Tuning a minibinder against a Xanthomonadaceae DUF3024 protein

The surface this binder covers on the DUF3024 domain-containing protein from Xanthomonadaceae is made of strands and loops. It offers a tyrosine-bearing loop flanked by acidic residues, a pair of isoleucines, a stretch holding a tryptophan and an arginine, and a cysteine-containing loop at the C-terminus.

Target sequence: MLNDIERKRAEKIAARLLKPRHSPHVKSGGTTVCRVVGQAIEIYSARTAYDYSGEVIEIPIVKFRYVRTQQVWQLFWSRASGKWQGYEPMRKAEDLAELVEEVWRDSHCCFWG

Starting minibinder, 77 residues: MEVEELEEGGFSADVPASYTEEEIYRELLKVFLEKFKPEKGLSDDWKLVFIIQFRYNPENGEGPPYYEVRALWMKKQ

This is the structural model for those sequences.
């Protein structure tokens, strides 16, 4: 479990990802939200459904999981199957900010599509 | 179209990025009407919600882009 200080620090670093983002491949605008789940931080994107019903669905985007025994953060991306999958280009880092910058950059088009 | 059923009431597929969103919608709706609606006994009170995400395959770091799509069935109530 992340303690209160750890959670607050991690949420502040991940807040980079809550800023508005323009992508030519995302047509329904939305907001991003950050949730703390156990030893992980999860980012979701709220998107309007394609059918124009106005319905908003929260789509999981990225998970950062802290592994205390190794003092590293692990990076996962969300697959349509409902699984969190390790992000092969950068699976882990000691510095959460490095993972957050890679997610923002989205070098392999895995997060914001 | 090859699809994978989801536990939460829906299915997913990977489609080539050459598909338009209209083509994706039509193909997913066809799969729903021909396979899942009859198998699950879903009435006309059910609707589909579609999510389309643009992707590369990071496991190889290479390969053509594609769409990872989901269709979720939801009851109007």
């Amino acid at each position: 479990m992340l303690n209160d200080i750890e959670r607050k620090r991690a949420e502040k670093i991940a807040a980079r990802l809550l800023k508005p983002r323009h992508s030519p491949h995302v047509k329904s605008g939305g907001t991003t939200v950050c949730r703390v789940v156990g030893q992980a931080i999860e980012i979701y994107s709220a998107r309007t459904a394609y059918d124009y019903s106005g319905e908003v669905i929260e789509i999981p985007i990225v998970k950062f999981r802290y592994v205390r025994t190794q003092q590293v953060w692990q990076l996962f991306w969300s697959r349509a199957s409902g699984k969190w999958q390790g992000y092969e280009p950068m699976r882990k880092a000691e510095d959460l900010a490095e993972l957050v910058e890679e997610v923002w950059r989205d070098s392999h088009c895995c997060f914001w599509g | 179209m090859e699809v994978e059923e989801l536990e939460e009431g829906g299915f997913s597929a990977d489609v080539p990025a050459s598909y338009t969103e209209e083509e994706i919608y039509r193909e997913l709706l066809k799969v729903f009407l021909e396979k899942f609606k009859p198998e699950k006994g879903l009435s006309d009170d059910w609707k589909l919600v579609f999510i389309i995400q643009f992707r590369y395959n990071p496991e190889n770091g290479e390969g053509p882009p594609y769409y990872e799509v989901r269709a979720l069935w939801m009851k109007k109530q």

All structures and binding effects described here are computed, not measured. Each step mutates the baseline, meaning the best design so far, and is compared with it. Mutations always refer to the binder.

1. E22N is predicted to be neutral, and the baseline stays. Binder Glu22, in helix 1, only grazes target Tyr50, and asparagine finds no lasting partner. Binder Tyr25 also loses its packing against that tyrosine, at no evident cost.

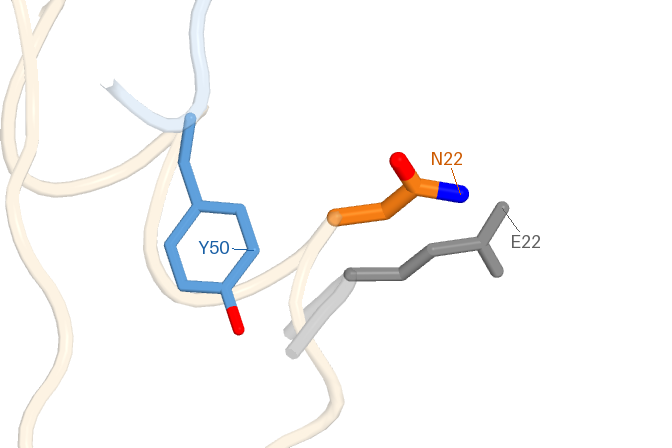
E22N near target Tyr50, with the old side chain in gray, the new one in orange and the target in blue. Each close-up shows one of several predicted models, with close polar atoms joined by dashes; the text counts only contacts that most of the models share.

2. E59V is predicted to be harmless but brings no gain, so it is not kept. Glu59, in a binder loop, hydrogen-bonds to target Gln85. Valine cannot make that bond and only brushes the glutamine, which suggests the bond is worth little.

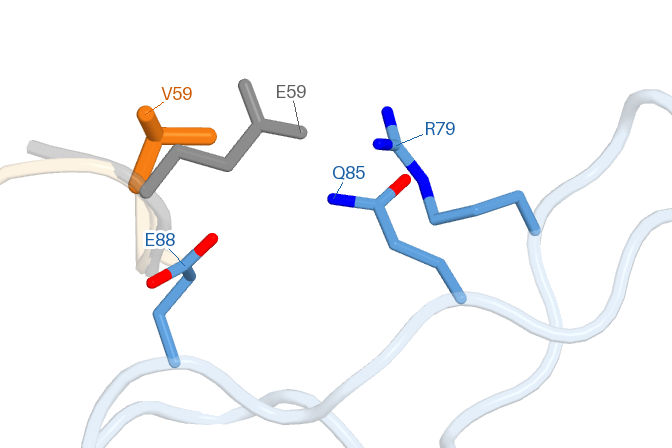
E59V with target Arg79, Gln85 and Glu88.

3. K47D is predicted to destabilize the complex and is dropped. Lys47, on binder strand 3, forms a salt bridge with target Glu55. The variant cannot be placed reliably, but aspartate would plausibly turn attraction into repulsion at this acidic patch.

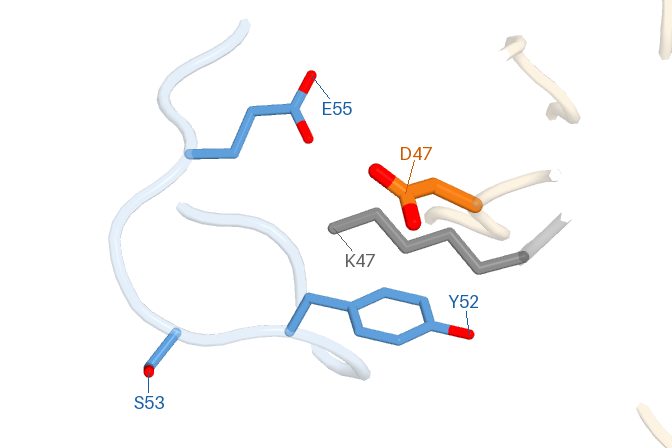
K47D with target Tyr52, Ser53 and Glu55.

4. F50Q gives a predicted loss and is set aside. Binder Phe50, also on strand 3, makes a backbone hydrogen bond with target Tyr50 and rests against it. The variant's binding geometry is uncertain; polar glutamine may be a poor substitute for a hydrophobic group that supports this strand.

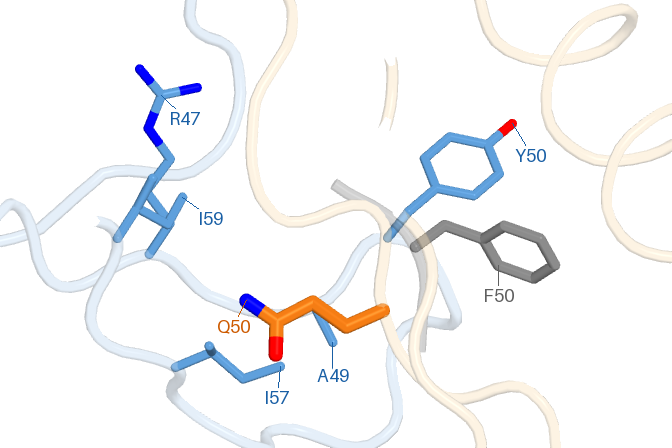
F50Q laid onto the earlier design's pose, with target Arg47, Ala49, Tyr50, Ile57 and Ile59.

5. With R55N, the modelled interaction gets weaker, so the baseline holds. Arg55, on binder strand 3, lies against target Trp77 and hydrogen-bonds to the backbone of target Ser78 and Cys110. No dependable pose emerges for the variant, but asparagine is probably too short to span these partners.

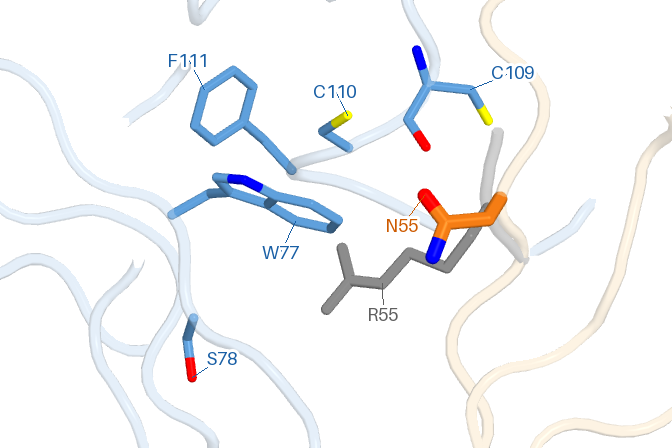
R55N laid onto the earlier design's pose, with target Trp77, Ser78 and Cys110.

6. R55W is predicted to be deleterious and is not kept. Its placement is also uncertain. Tryptophan supplies bulk but lacks arginine's flexibility and multiple hydrogen-bond donors, so size alone seems insufficient at this site.

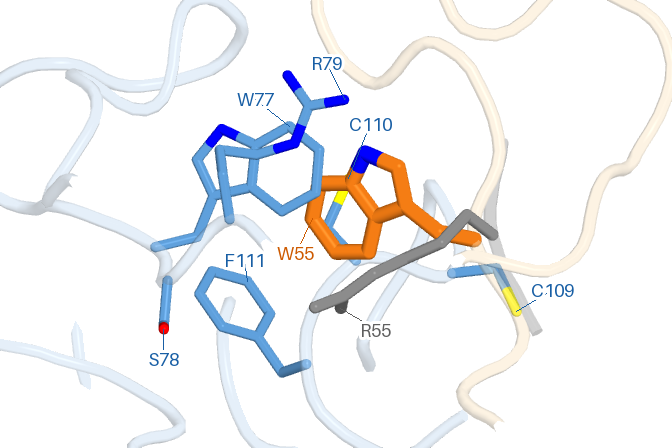
R55W laid onto the earlier design's pose, with target Trp77, Ser78, Arg79 and Cys110.

7. E21K is predicted to stabilize the complex and becomes the baseline. Binder Glu21, in helix 1, touches target Tyr50 and forms a salt bridge with target Lys27. Lysine keeps only the tyrosine contact, so the contacts do not explain the gain. One possibility is that positive charge better suits the acidic residues around that tyrosine.

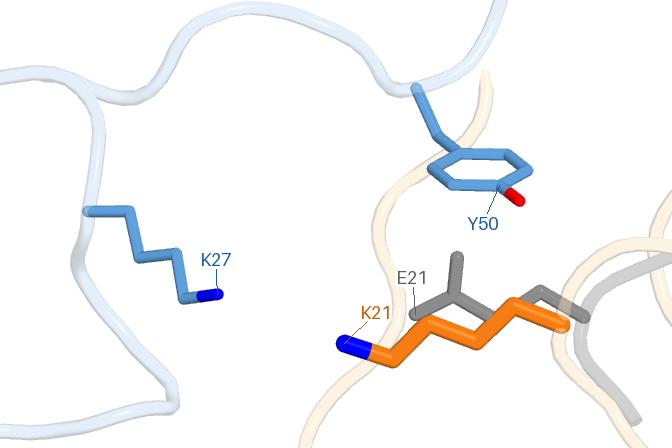
E21K with target Lys27 and Tyr50.

8. G61P brings a predicted gain and is carried forward. Gly61, in a binder loop, has no steady partner. Proline lightly touches target His108, while binder Tyr56 loses its packing on that histidine. With so little new contact, the benefit may come from stiffening the loop.

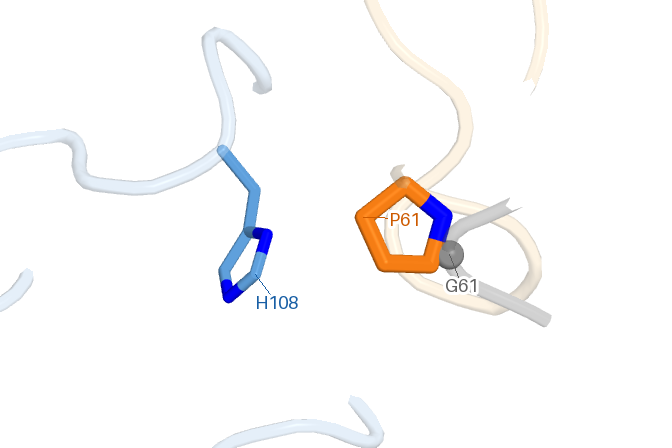
G61P beside target His108.

9. R70W produces a large predicted loss and is discarded. Arg70, on binder strand 4, hydrogen-bonds to target Ser78 and leans on target Ala80. Tryptophan packs against target Ile59, Pro60 and Ala80 but gives up the bond and the charge. Elsewhere, binder Asp14 gains a salt bridge with target Arg79, but binder Arg55 now sits close to that same positive charge, and binder Phe54 and Arg55 lose packing on the target's C-terminal loop. The bulky ring appears to shift the interface.

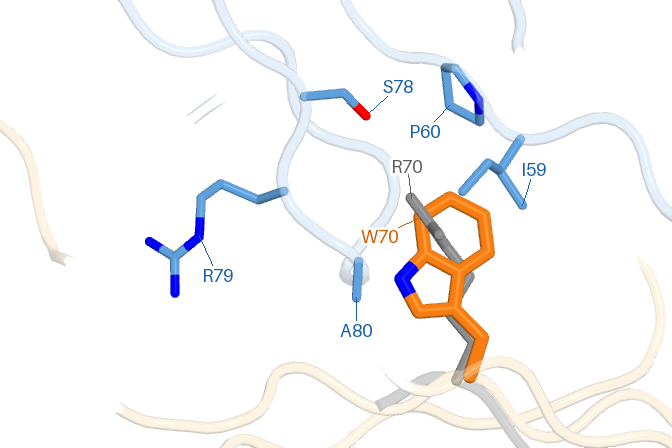
R70W with target Ile59, Pro60, Ser78, Arg79 and Ala80.

10. V69I is predicted to be beneficial and joins the baseline. Both residues, on binder strand 4, only skim target Ala80, and binder Val49 loses contact with target Ile57. The interface offers no clear explanation; the extra carbon may improve packing within the binder.

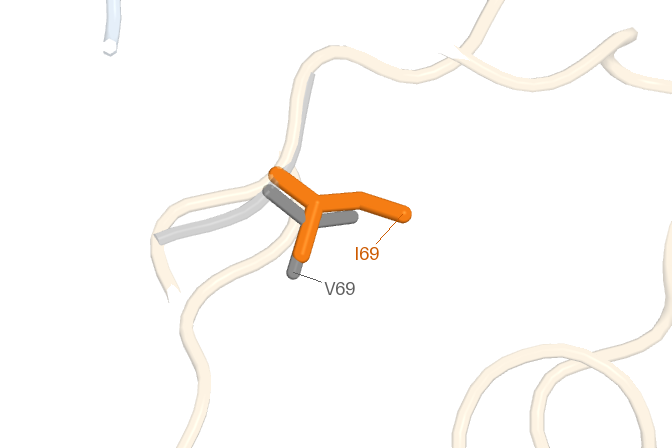
V69I, with no target residue close enough to draw.

11. With I69S, the modelled interaction gets much weaker, and isoleucine stays. Serine has no steady target contact. Binder Leu6, Ser12 and Val49 lose their packing on target Ser81, Ala80 and Asp51, respectively, although binder Tyr25 regains target Tyr50. Such scattered changes fit the idea that a hydrophobic residue here supports the binder's fold.

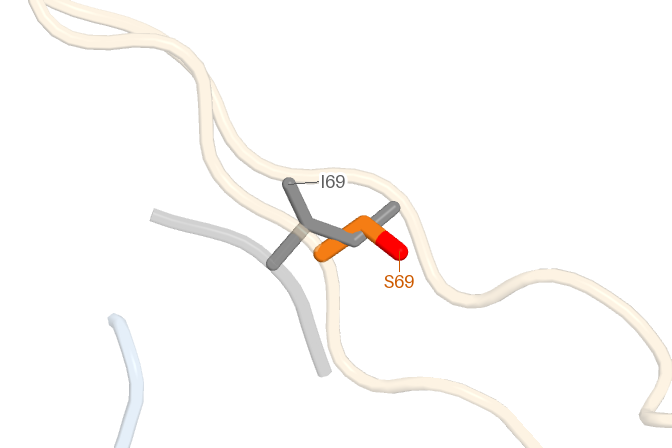
I69S, with no target residue near enough to show.

12. R70A is predicted to be harmful and is rejected. In the current baseline, binder Arg70 contacts target Pro60 and Ala80 and hydrogen-bonds to target Ser78 and the backbone of target Arg79. Alanine retains just a faint touch on Ala80, so lost reach or charge is the likely cost.

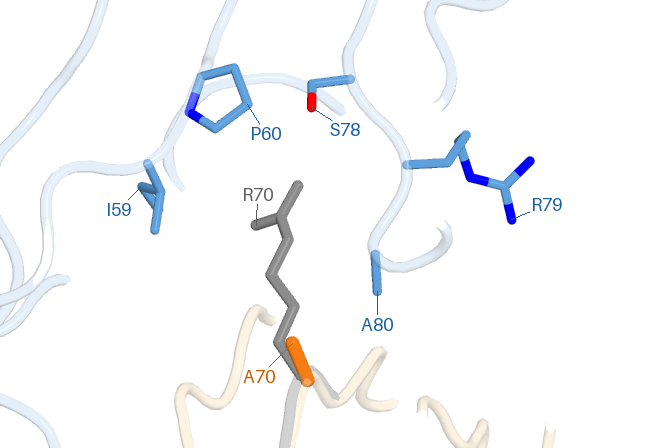
R70A with target Pro60, Ser78, Arg79 and Ala80.

13. R70K leaves the modelled interaction about the same, and the baseline is unchanged. Lysine sits against target Ala80 without arginine's hydrogen bonds. Read alongside alanine and tryptophan, this suggests that a long, flexible, positive side chain matters more than those particular bonds.

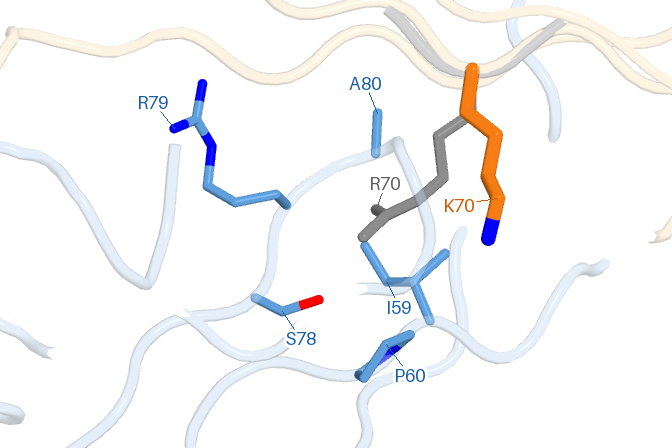
R70K with target Pro60, Ser78, Arg79 and Ala80.

14. Y56M+R70K is predicted to be helpful, and both mutations are carried forward. Met56, in a binder loop, keeps tyrosine's backbone hydrogen bond and packing with target Cys109. Binder Lys70 now only grazes target Ala80, and binder Val49 regains target Ile57. Since R70K alone is predicted to be neutral, the gain points to Y56M, at least alongside lysine, though its unchanged contacts do not show why.

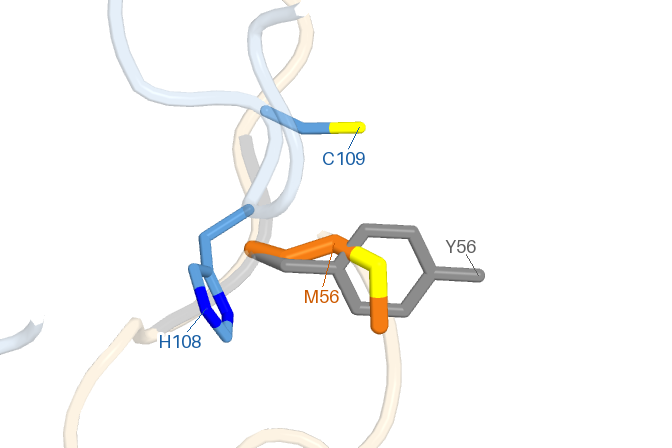
Y56M with target His108 and Cys109.

15. With F50L, the modelled interaction gets stronger, giving a new baseline. Leucine keeps the backbone bond to target Tyr50 but not the ring's packing, and binder Val49 again loses target Ile57. In exchange, binder Tyr25 packs against target Tyr50, binder Lys47 forms a salt bridge with target Asp51, and the backbone of binder Ile52 hydrogen-bonds to target Arg47. A smaller side chain that stays hydrophobic, unlike glutamine, may let its neighbours settle closer.

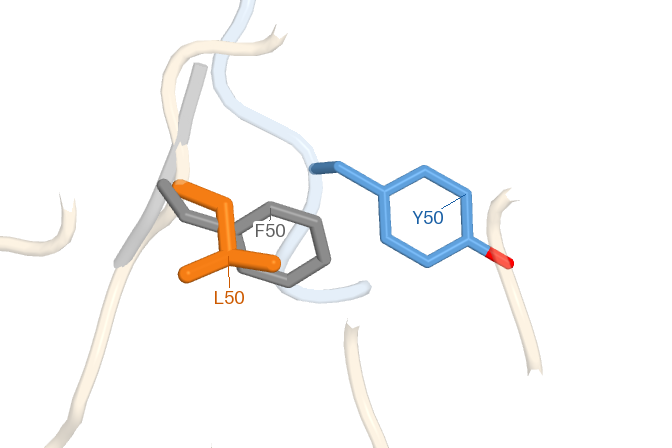
F50L beside target Tyr50.

16. E22I+F54S is predicted to destabilize the complex greatly, and neither mutation is kept. Binder Ile22 loses glutamate's faint contacts with target Tyr50 and Tyr52. On binder strand 3, Ser54 scarcely reaches target Cys109 and Gly113, where phenylalanine packs. Binder Tyr25, Lys47 and Val49 also lose contacts with the target's tyrosine-bearing loop. Removing the ring is a plausible cause, but neither mutation is tested alone.

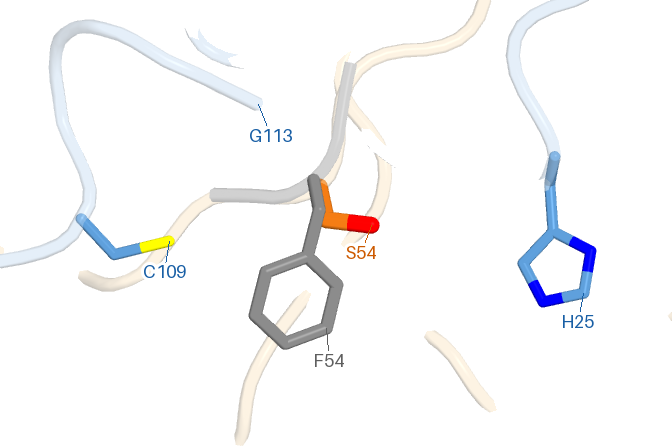
F54S with target His25, Cys109 and Gly113.

17. M56G is predicted to be neutral, so methionine remains. Glycine gives up packing on target Cys109 but keeps that backbone hydrogen bond and adds another to target His108. Binder Arg55 loses its packing on target Cys110. Position 56 of the binder seems to work mainly through its backbone.

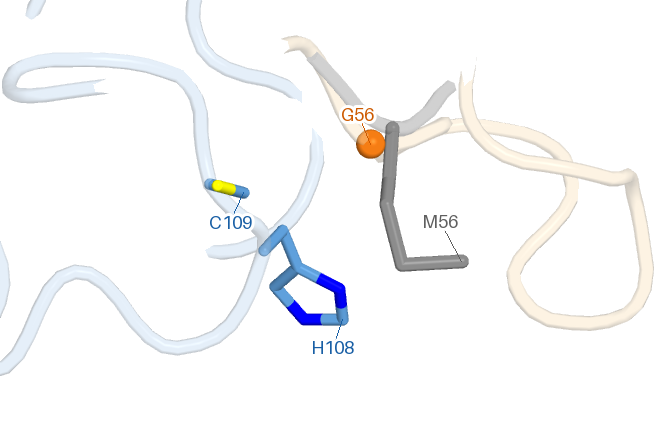
M56G with target His108 and Cys109.

18. S12Y yields no clear predicted gain or loss and is not adopted. Ser12, on binder strand 2, just brushes target Ala80, whereas tyrosine lies against target Ala80 and Ser81. More contact does not necessarily strengthen a modelled interaction.

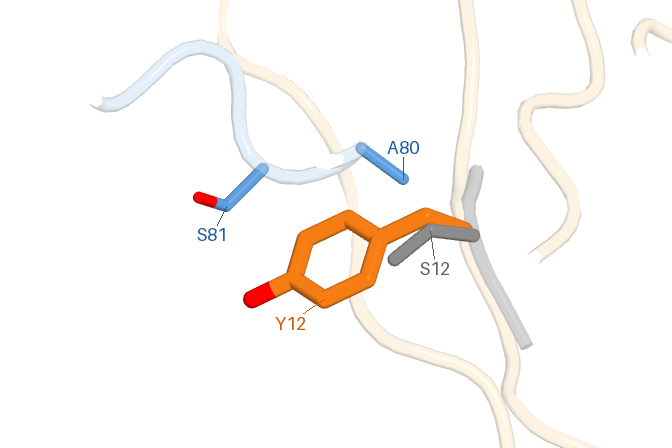
S12Y with target Ala80 and Ser81.

The best design overall is the baseline from step 15, carrying E21K+F50L+Y56M+G61P+V69I+R70K. It shows a large predicted gain over the start, and its interface is modelled with confidence.

Final sequence: MEVEELEEGGFSADVPASYTKEEIYRELLKVFLEKFKPEKGLSDDWKLVLIIQFRMNPENPEGPPYYEIKALWMKKQ

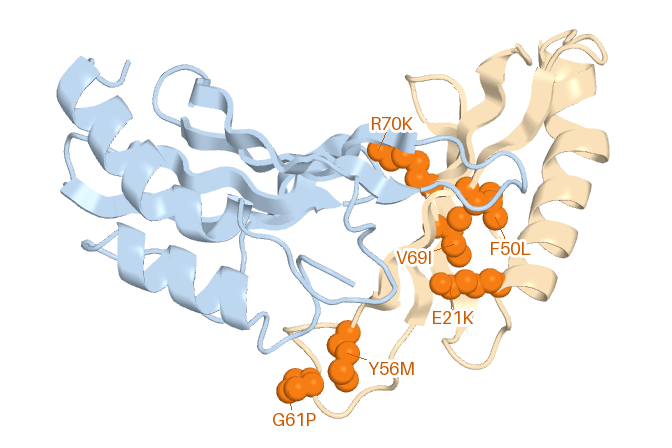
The whole final complex, with the target in pale blue, the binder in pale orange and side chains that differ from the start as orange spheres.

For this target, the predictions favor an interface carried by binder strand 3 and the loop after it, with backbone hydrogen bonds from binder positions 50, 52 and 56 to target Tyr50, Arg47 and Cys109. Along that strand they favor lysine at 47 facing target Asp51 and Glu55, leucine at 50, and arginine at 55 reaching target Trp77 and nearby backbone. The best design also keeps binder Ile51 against the target's isoleucine pair, binder Phe54 against the C-terminal loop and binder Glu68 paired with target Arg79, though none is varied alone.

Elsewhere on the binder, the predictions favor lysine at 21, methionine or glycine at 56, proline at 61, isoleucine at 69, and lysine or arginine at 70. Positions 12, 22 and 59 tolerate the single mutations tried. The predictions argue against negative charge at 47, polar residues at 50 or 69, short side chains or bulky rings at 55 and 70, and the combination E22I+F54S.